# Reading a Small Binder Against a Carbohydrate-Binding Protein

The surface covered by this binder was built around an exposed target strand, Q30 to D38, whose side chains included the aromatic F34 and the charged K33 and R35. Beside it lay a second strand, V68 to H71, with W101, Q103 and V171 close by. Loops framed the patch: V45 to R52 on one side, G72 to G77 on another, and G39 to N42 at the end of the first strand. The surface was therefore mixed, with greasy and aromatic patches, scattered charges, and strand edges able to pair with another backbone.

The target was a carbohydrate-binding protein from Actinomycetes, perhaps one domain of a longer chain. Proteins of this kind commonly help enzymes hold on to sugars.

Target sequence: MGNSRAGGSHKLGCACRWGPTRSAAPPSEQTLKFRVTDGAANDEVSVHVTVRPHGTPVGEKVEAEAYVAQHGWIDGGANFIESNASASGGKNVGWTAAGNWLQYRVDVAEAGTDDVELRAANGTGAVATDAVSLRDASGAVLAKVSVPDTGGWATYQSIHAQVTVPAGDQVITLFCETGGFNLDYLRLTTP

The binder was a 63-residue miniprotein with four strands and one helix. Its strand 1 paired with the target's Q30 to V36, its strand 3 paired with V68 to G72, and its helix lay across F34 and its neighbors.

Starting design: MIELEGKLTKENGISTLVIEFEDPKTKKKDSITIKADEFTPEVIEFVIESLKMVFKGSKVEYI

Structure prediction before any mutation:
């Protein structure tokens, strides 16, 4: 089954040891801690997102596997980046489900309305209606698109929408309103 | 109030933070993954904002 098949032993974020240091090899794992206090958010949210590395310039392809953040794929992303010879870069995001999302960095030279090409496959036999919302860093919906029946989990089509984005280093959220598609890449272009 | 632990590893020049948790409202297992070249204070703020998308209405602090 196309979308159900795991393609590789490792996903994006593949391991490499740090190069030699002046001393012992660096730790292979560190623990970071966060405190979540429900119902205590009374501060104005100051969104000052400076994401590194540099975002992908408008005009260039952002492979689906090149996300800077994901939520919802239970195994930390290990199995949802699938090998797929028909996909750009040989990989796709599969196992989409409602509530899952991916974040991508894009470097926007000039504020304005851009075309977004979303390359997706859908082997279910039915349109995935309103399957994807593209959102800005604040969560505001920039566009919502349906994924047509493409006739297979490795049969990709380009779906186009318009998004209005400010200039600068932007984070675009691809939010799955439904499952039922594979994602190959996205690309913003100026009209 | 809950405390989340993330496991930070670095491979192939990319640092990956994986936070696994149980959603306190739905009791469903969930996770968030953040990738960066280096986990700077700016990236930590990005992690906090990403967690706020998951835990709407909550204050999120790096401890």
């Amino acid at each position: 089954m196309g979308n159900s098949r795991a393609g590789g032993s490792h996903k994006l974020g593949c391991a490499c040891r740090w190069g030699p240091t002046r001393s012992a090899a660096p730790p292979s794992e560190q623990t970071l801690k966060f405190r979540v206090t429900d119902g205590a958010a009374n501060d104005e949210v100051s969104v000052h997102v400076t994401v590194r590395p540099h975002g992908t310039p408008v005009g260039e392809k952002v492979e689906a596997e090149a996300y800077v953040a994901q939520h919802g794929w239970i195994d930390g992303g290990a199995n949802f980046i699938e090998s797929n010879a028909s996909a750009s870069g040989g990989k796709n995001v599969g196992w989409t489900a409602a509530g899952n999302w991916l974040q991508y960095r894009v470097d926007v030279a000039e504020a304005g309305t851009d075309d977004v090409e979303l390359r997706a496959a859908n082997g279910t036999g039915a349109v995935a209606t309103d399957a994807v919302s593209l959102r800005d860093a604040s969560g505001a919906v920039l566009a919502k698109v349906s994924v047509p029946d493409t006739g297979g989990w490795a049969t990709y089509q380009s779906i186009h929408a318009q998004v209005t984005v400010p200039a600068g280093d932007q984070v675009i959220t691809l939010f799955c309103e439904t499952g039922g598609f594979n994602l190959d890449y996205l690309r913003l272009t100026t009209p | 109030m809950i405390e989340l632990e993330g496991k930070l590893t670095k491979e192939n020049g990319i640092s990956t933070l994986v936070i696994e948790f149980e959603d306190p409202k739905t009791k469903k297992k969930d996770s968030i993954t953040i990738k960066a070249d280096e986990f700077t204070p700016e990236v930590i703020e990005f992690v906090i904002e990403s967690l706020k998308m998951v835990f709407k209405g909550s204050k999120v602090e790096y401890i």

Structures and outcomes alike were computed: each verdict below is a prediction model's opinion of the interface, not a laboratory measurement. Each mutant was compared with the working design, meaning the best design so far.

## Strand 1 and the helix

The first mutant combined I2E, at the start of strand 1, with S50N, on the helix. It ranked higher than the starting design and became the working design. I2 had paired through its backbone with the target's V36 and packed on it; E2 kept the pairing but lost the packing. S50 had only grazed W101 and Q103, whereas N50 formed a hydrogen bond to Q103. Nearby, the binder's V54 gained packing on W101, I32 moved its packing from W101 to H71, and S58 lost a hydrogen bond to D38. The amide of N50 probably suited the polar Q103, but the two mutations were never separated, so neither can take the credit.

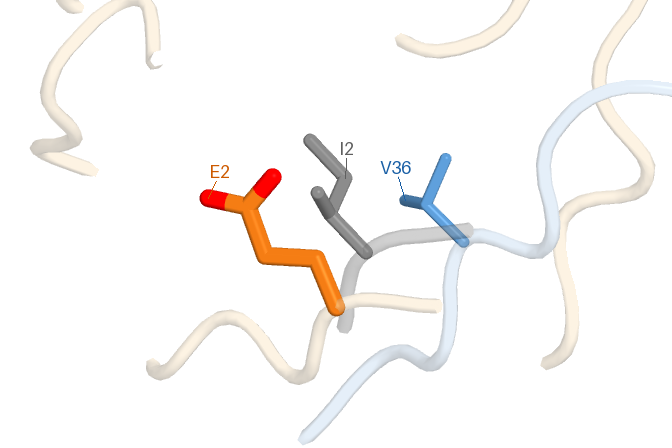
I2E beside the target's V36, with the old side chain in gray, the new one in orange and the target in blue. Here and below, any dashes link polar atoms that lie close in one sampled model; the discussion ignores those that don't recur across predictions.

The next mutant carried K52I, further along the helix. It scored above the working design and replaced it. K52 had made only slight contact with the target's E44; I52 packed on N42 instead. The whole pose shifted as well: the binder's E49 now packed on V47, K59 packed on A41, and S58 regained its hydrogen bond to D38. Isoleucine gave up a charge for a greasy side chain, but with so much moving at once, the contacts do not show which change mattered.

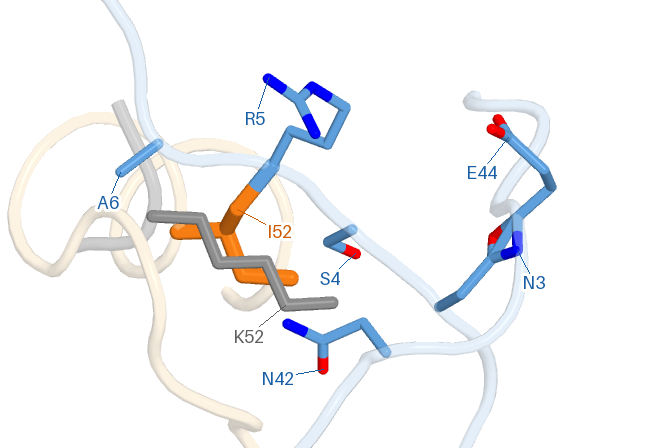
K52I on the helix, with the target's N42 and E44 and the nearby segment N3 to A6.

## The loops flanking the helix

D37Y changed the loop that leads from strand 3 toward the helix. This mutant was a far poorer predicted binder, and the working design stayed as it was. D37 had packed on the target's P53, while Y37 reached R52, P53 and H54. The pose shifted too, with S31 gaining a hydrogen bond to the backbone of W73 and S58 losing one from its own backbone to N42. The new side chain touched more of the target than the old one did, so the contacts do not explain the size of the drop.

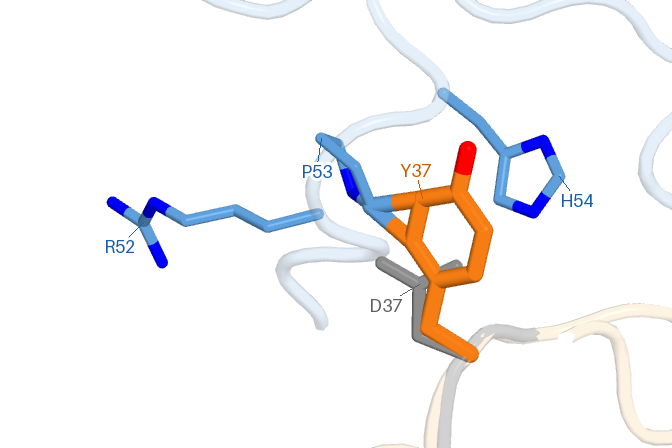
D37Y near the target's R52, P53 and H54, with the old binder laid onto the new pose.

F55L fell in the loop just after the helix. It was predicted to be strongly harmful, and F55 was kept. Both side chains packed on the target's V36, yet the pose around them shifted. V60 gained packing on F34 and E61 gained a salt bridge with R35, while D37 lost its packing on P53, F46 its packing on Q103, and N50 a hydrogen bond to W101. Leucine is smaller than phenylalanine and not aromatic, so it may have filled this spot less well.

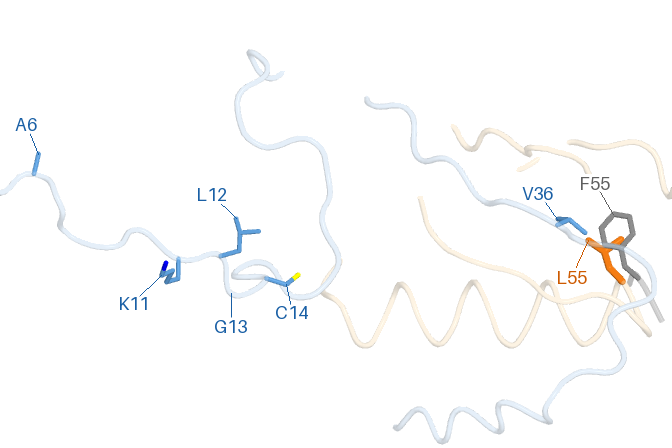
F55L beside the target's V36, with A6 and the segment K11 to C14 nearby.

## Strands 1 and 4

The next mutant paired E5Y on strand 1 with S58N on strand 4. It ranked far below the working design, and neither mutation was carried forward. E5 had packed on the target's T31; Y5 packed on both T31 and K33. S58 had made a hydrogen bond to D38, and its backbone had made another to N42. N58 had neither, and packed on V36 and T37 instead. The loss of those polar links may have contributed, but the pose shifted and the pair was tested only together, so the blame cannot be divided.

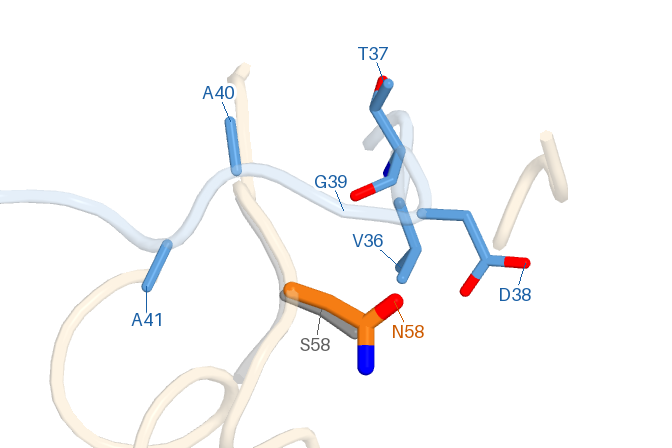
S58N near the target's V36 to A41, with the old binder laid onto the new pose.

## The helix beside the V45 to V47 loop

E49S shortened a helix side chain and removed its charge. The mutant scored above the working design and took its place. E49 had packed on the target's V47, while S49 lay only lightly against V45, S46 and V47. S58 also lost its backbone hydrogen bond to N42. The gain therefore came without added contact; a likely reason is that a charged side chain had been poorly matched to the valines there.

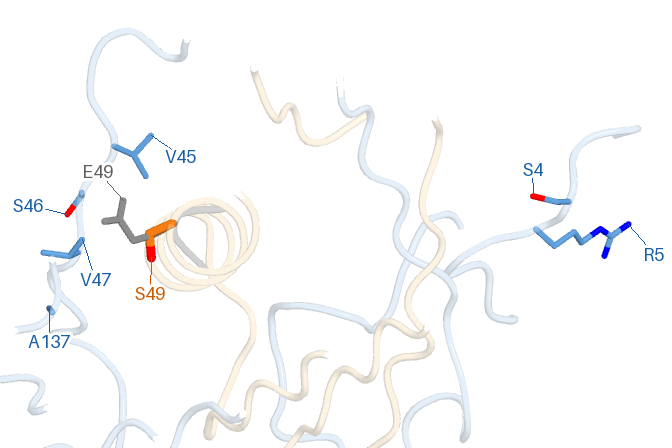
E49S by the target's V45, S46 and V47, with S4, R5 and A137 nearby.

S49L then put a larger, greasy residue at the same position. It was predicted to be harmless, scoring about level with the working design, which kept its serine. L49 packed on the target's A137 and S138, and the binder's M53 also gained packing on S138. These extra contacts brought no predicted advantage. Serine and leucine are both uncharged, which fits the idea that losing the charge mattered more here than the size of the side chain.

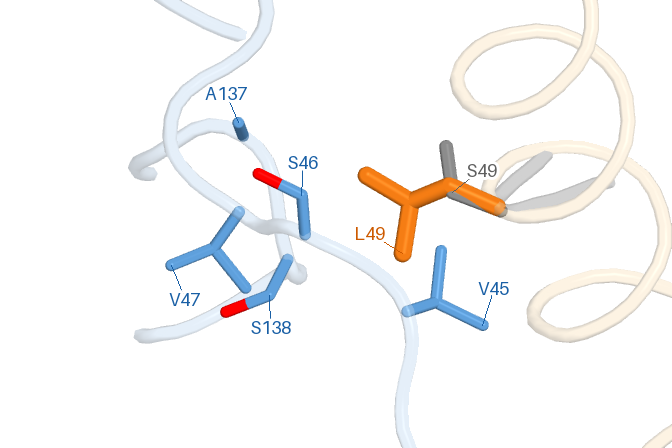
S49L near the target's V45 to V47, A137 and S138.

## Strand 3 and the helix core

The next mutant joined D30W and I34M, both on strand 3. It ranked far lower, and the working design was unchanged. D30 had packed on the target's H71 and made a hydrogen bond to it; I34 had packed on A69. The mutant's predicted pose was too uncertain for new contacts to be read. Tryptophan is much bulkier than aspartate and carries no negative charge, which may have cost the link to H71, but I34M was never tested apart from it.

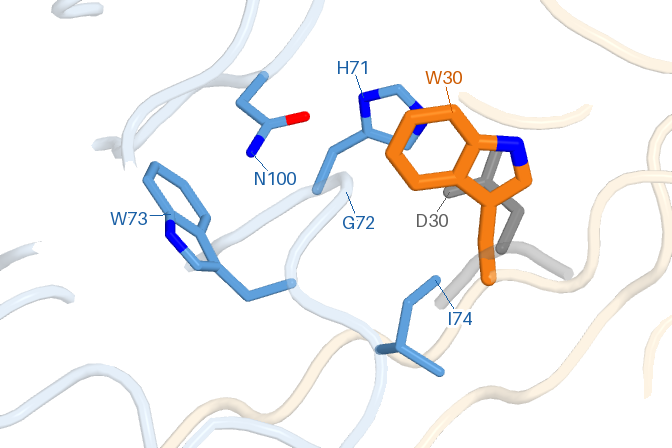
D30W near the target's H71 to I74 and N100, with the mutant laid onto the earlier design's pose.

V47K placed a charge on the helix where it faced the target's F34. This single mutation was predicted to be severely harmful, and V47 stayed. The valine had packed directly on F34, but no trustworthy placement emerged for the lysine. A positively charged side chain was probably a poor replacement for a greasy one against this aromatic ring.

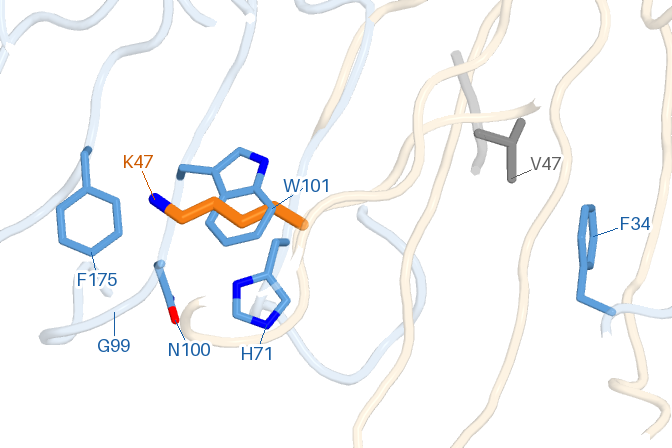
V47K near the target's F34, H71, G99 to W101 and F175, with the mutant laid onto the earlier design's pose.

The following mutant combined I34D on strand 3 with E45D on the helix. It was a far poorer predicted binder, and both original residues remained. I34 had packed on the target's A69, while E45 had packed on S46 and made a hydrogen bond to its backbone. Again the model settled on no dependable arrangement. E45D kept its charge and lost only length, whereas I34D put a charge where a greasy residue had been. The second change looks the more disruptive, though the pair cannot settle it.

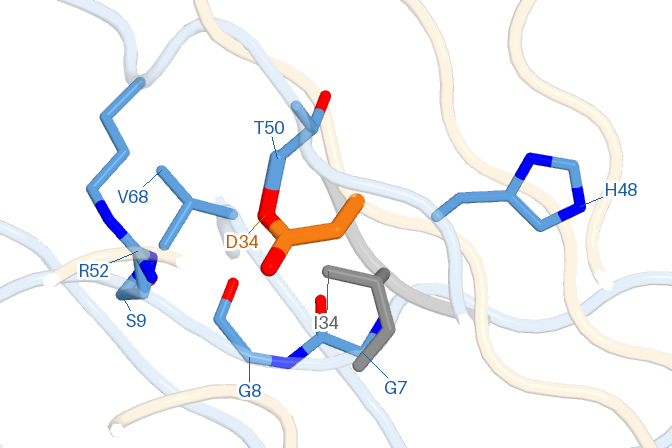
I34D near the target's V68, with G7 to S9, H48, T50 and R52 nearby.

## Strands 1 and 2 against the target strand

L4W and K7R both altered strand 1. Together they ranked far below the working design, and neither was kept. L4 had paired through its backbone with the target's F34 and packed on V36; K7 had packed on E29. The mutant's pose could not be predicted with confidence. Since K7R preserved the positive charge, the bulk of tryptophan at position 4 is the likelier problem, but this remains a guess.

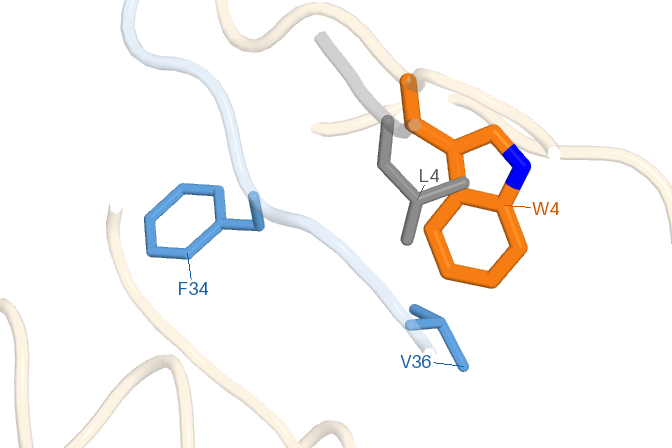
L4W near the target's F34 and V36, with the mutant laid onto the earlier design's pose.

Next came I19G on strand 2 with K29V at the start of strand 3. The mutant scored far below the working design, which was retained. I19 had packed on the target's F34, and K29 had only skimmed I74. No reliable pose was available for the replacements. Glycine has no side chain to cover F34, which may account for much of the drop, although K29V could have added to it.

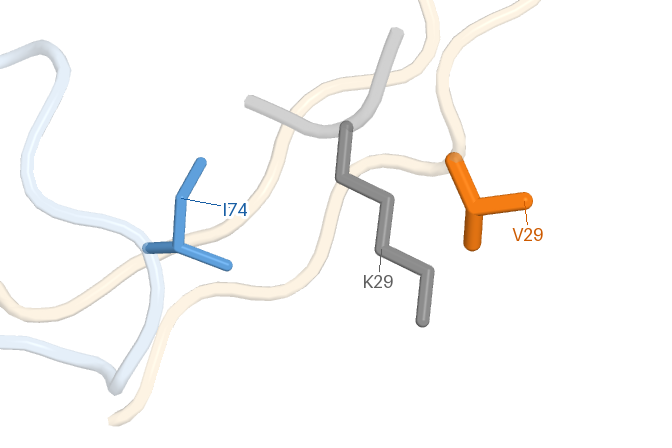
K29V near the target's I74, with the mutant laid onto the earlier design's pose.

## Strand 4 and the helix

K59F changed strand 4 beside the loop at the end of the target strand. It was predicted to be harmful, though less drastically than many other mutations, and K59 was kept. Both residues paired through the backbone with the target's T37 and A40 and packed on A40 and N42, but F59 lost the packing on A41. Elsewhere, I44 gained packing on W18 and E61 on R35, while the binder's E20 came close to the target's D75. Those two negative charges would be expected to repel, which may partly explain the result.

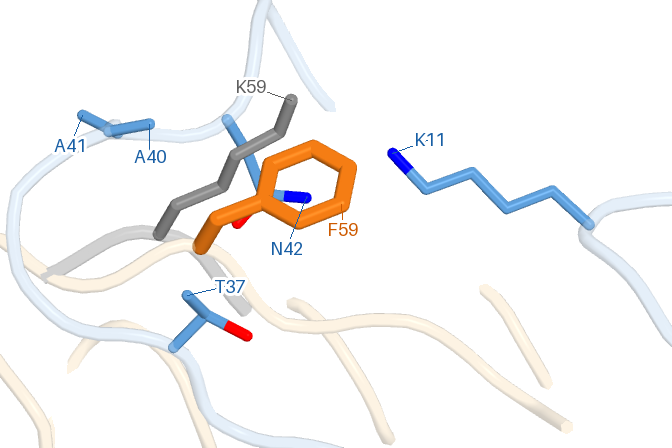
K59F near the target's T37, A40, A41 and N42, with K11 nearby.

N50Y returned to the helix position facing W101 and Q103. The mutant ranked far lower, and the working design kept its asparagine. N50 had made hydrogen bonds to both target residues, but the model found no convincing pose with tyrosine. Its much larger side chain may simply not have fitted in the space that asparagine occupied.

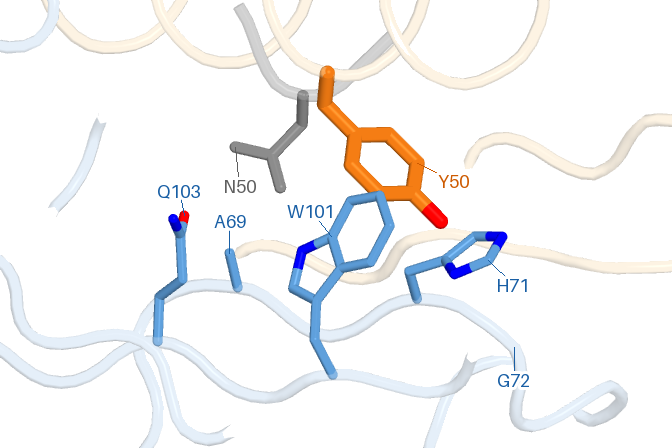
N50Y near the target's A69, H71, G72, W101 and Q103, with the mutant laid onto the earlier design's pose.

E61F replaced a charged residue on strand 4. It was a far poorer predicted binder, so E61 remained. The glutamate had paired through its backbone with the target's R35, while F61 kept no lasting contact with the target. K59 also lost its packing on A40, and two gains, a hydrogen bond from E20 to the backbone of G76 and packing of F46 on V51, did not make up for this. Phenylalanine also removed a negative charge close to the positive R35, a plausible part of the cost.

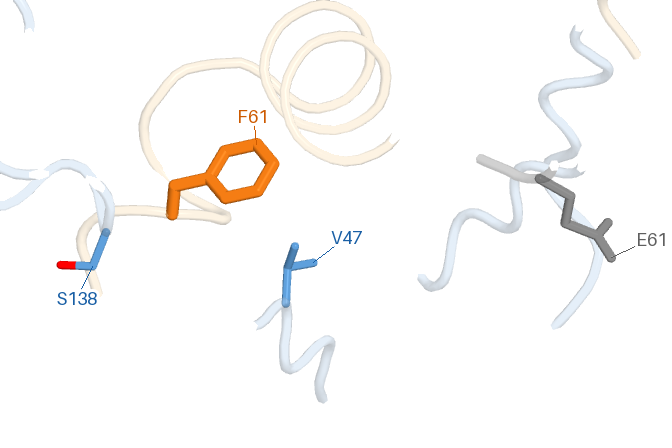
E61F near the target's V47 and S138, with the old binder laid onto the new pose.

## The resulting design

The best design overall carried I2E, S50N, K52I and E49S. It ranked far above the starting design, and its interface was predicted with confidence.

Final design: MEELEGKLTKENGISTLVIEFEDPKTKKKDSITIKADEFTPEVIEFVISNLIMVFKGSKVEYI

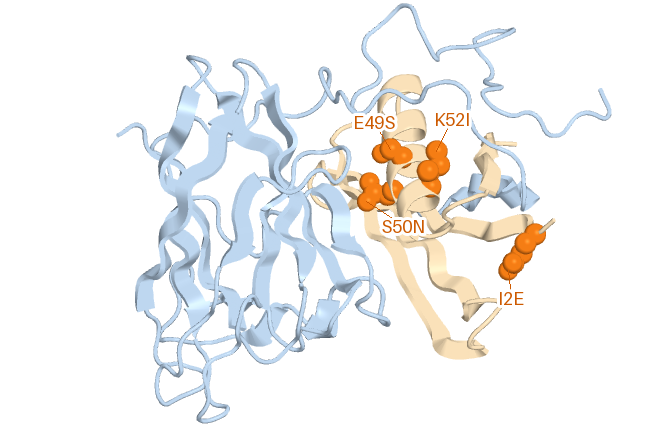
The whole final complex, with the target in pale blue, the binder in pale orange and the side chains that differ from the start as orange spheres.

## What this target wants from a binder

The predictions favor a greasy surface over the target's F34, supplied here by L17, I19, V47, I48, L51 and Y62. V47K gives the clearest warning against placing a charge there; I19G points the same way, but only as part of a pair. Next to V36, the predictions favor the aromatic F55 over leucine.

Around this core, side chains need to match their neighbors. Position 50 favors a compact polar residue such as asparagine, facing W101 and Q103, over bulky tyrosine. Position 49, beside V45 to V47, favors an uncharged residue, with serine and leucine about equal. Position 52 favors isoleucine over lysine, for reasons the contacts leave unclear. On strand 4, lysine at 59 and glutamate at 61 are preferred to phenylalanine, and in the loop, D37 is preferred to tyrosine.

Strand pairing along Q30 to V36 and V68 to G72 is worth preserving. Changes at positions 4, 5, 7, 19, 29, 30, 34, 45 and 58 came only in unfavorable pairs, so caution is sensible there, but no single residue can be blamed. The benefit of I2E is just as uncertain, because it arrived with S50N. Above all, extra contact is not enough: D37Y touched more of the target and still fared far worse in the predictions.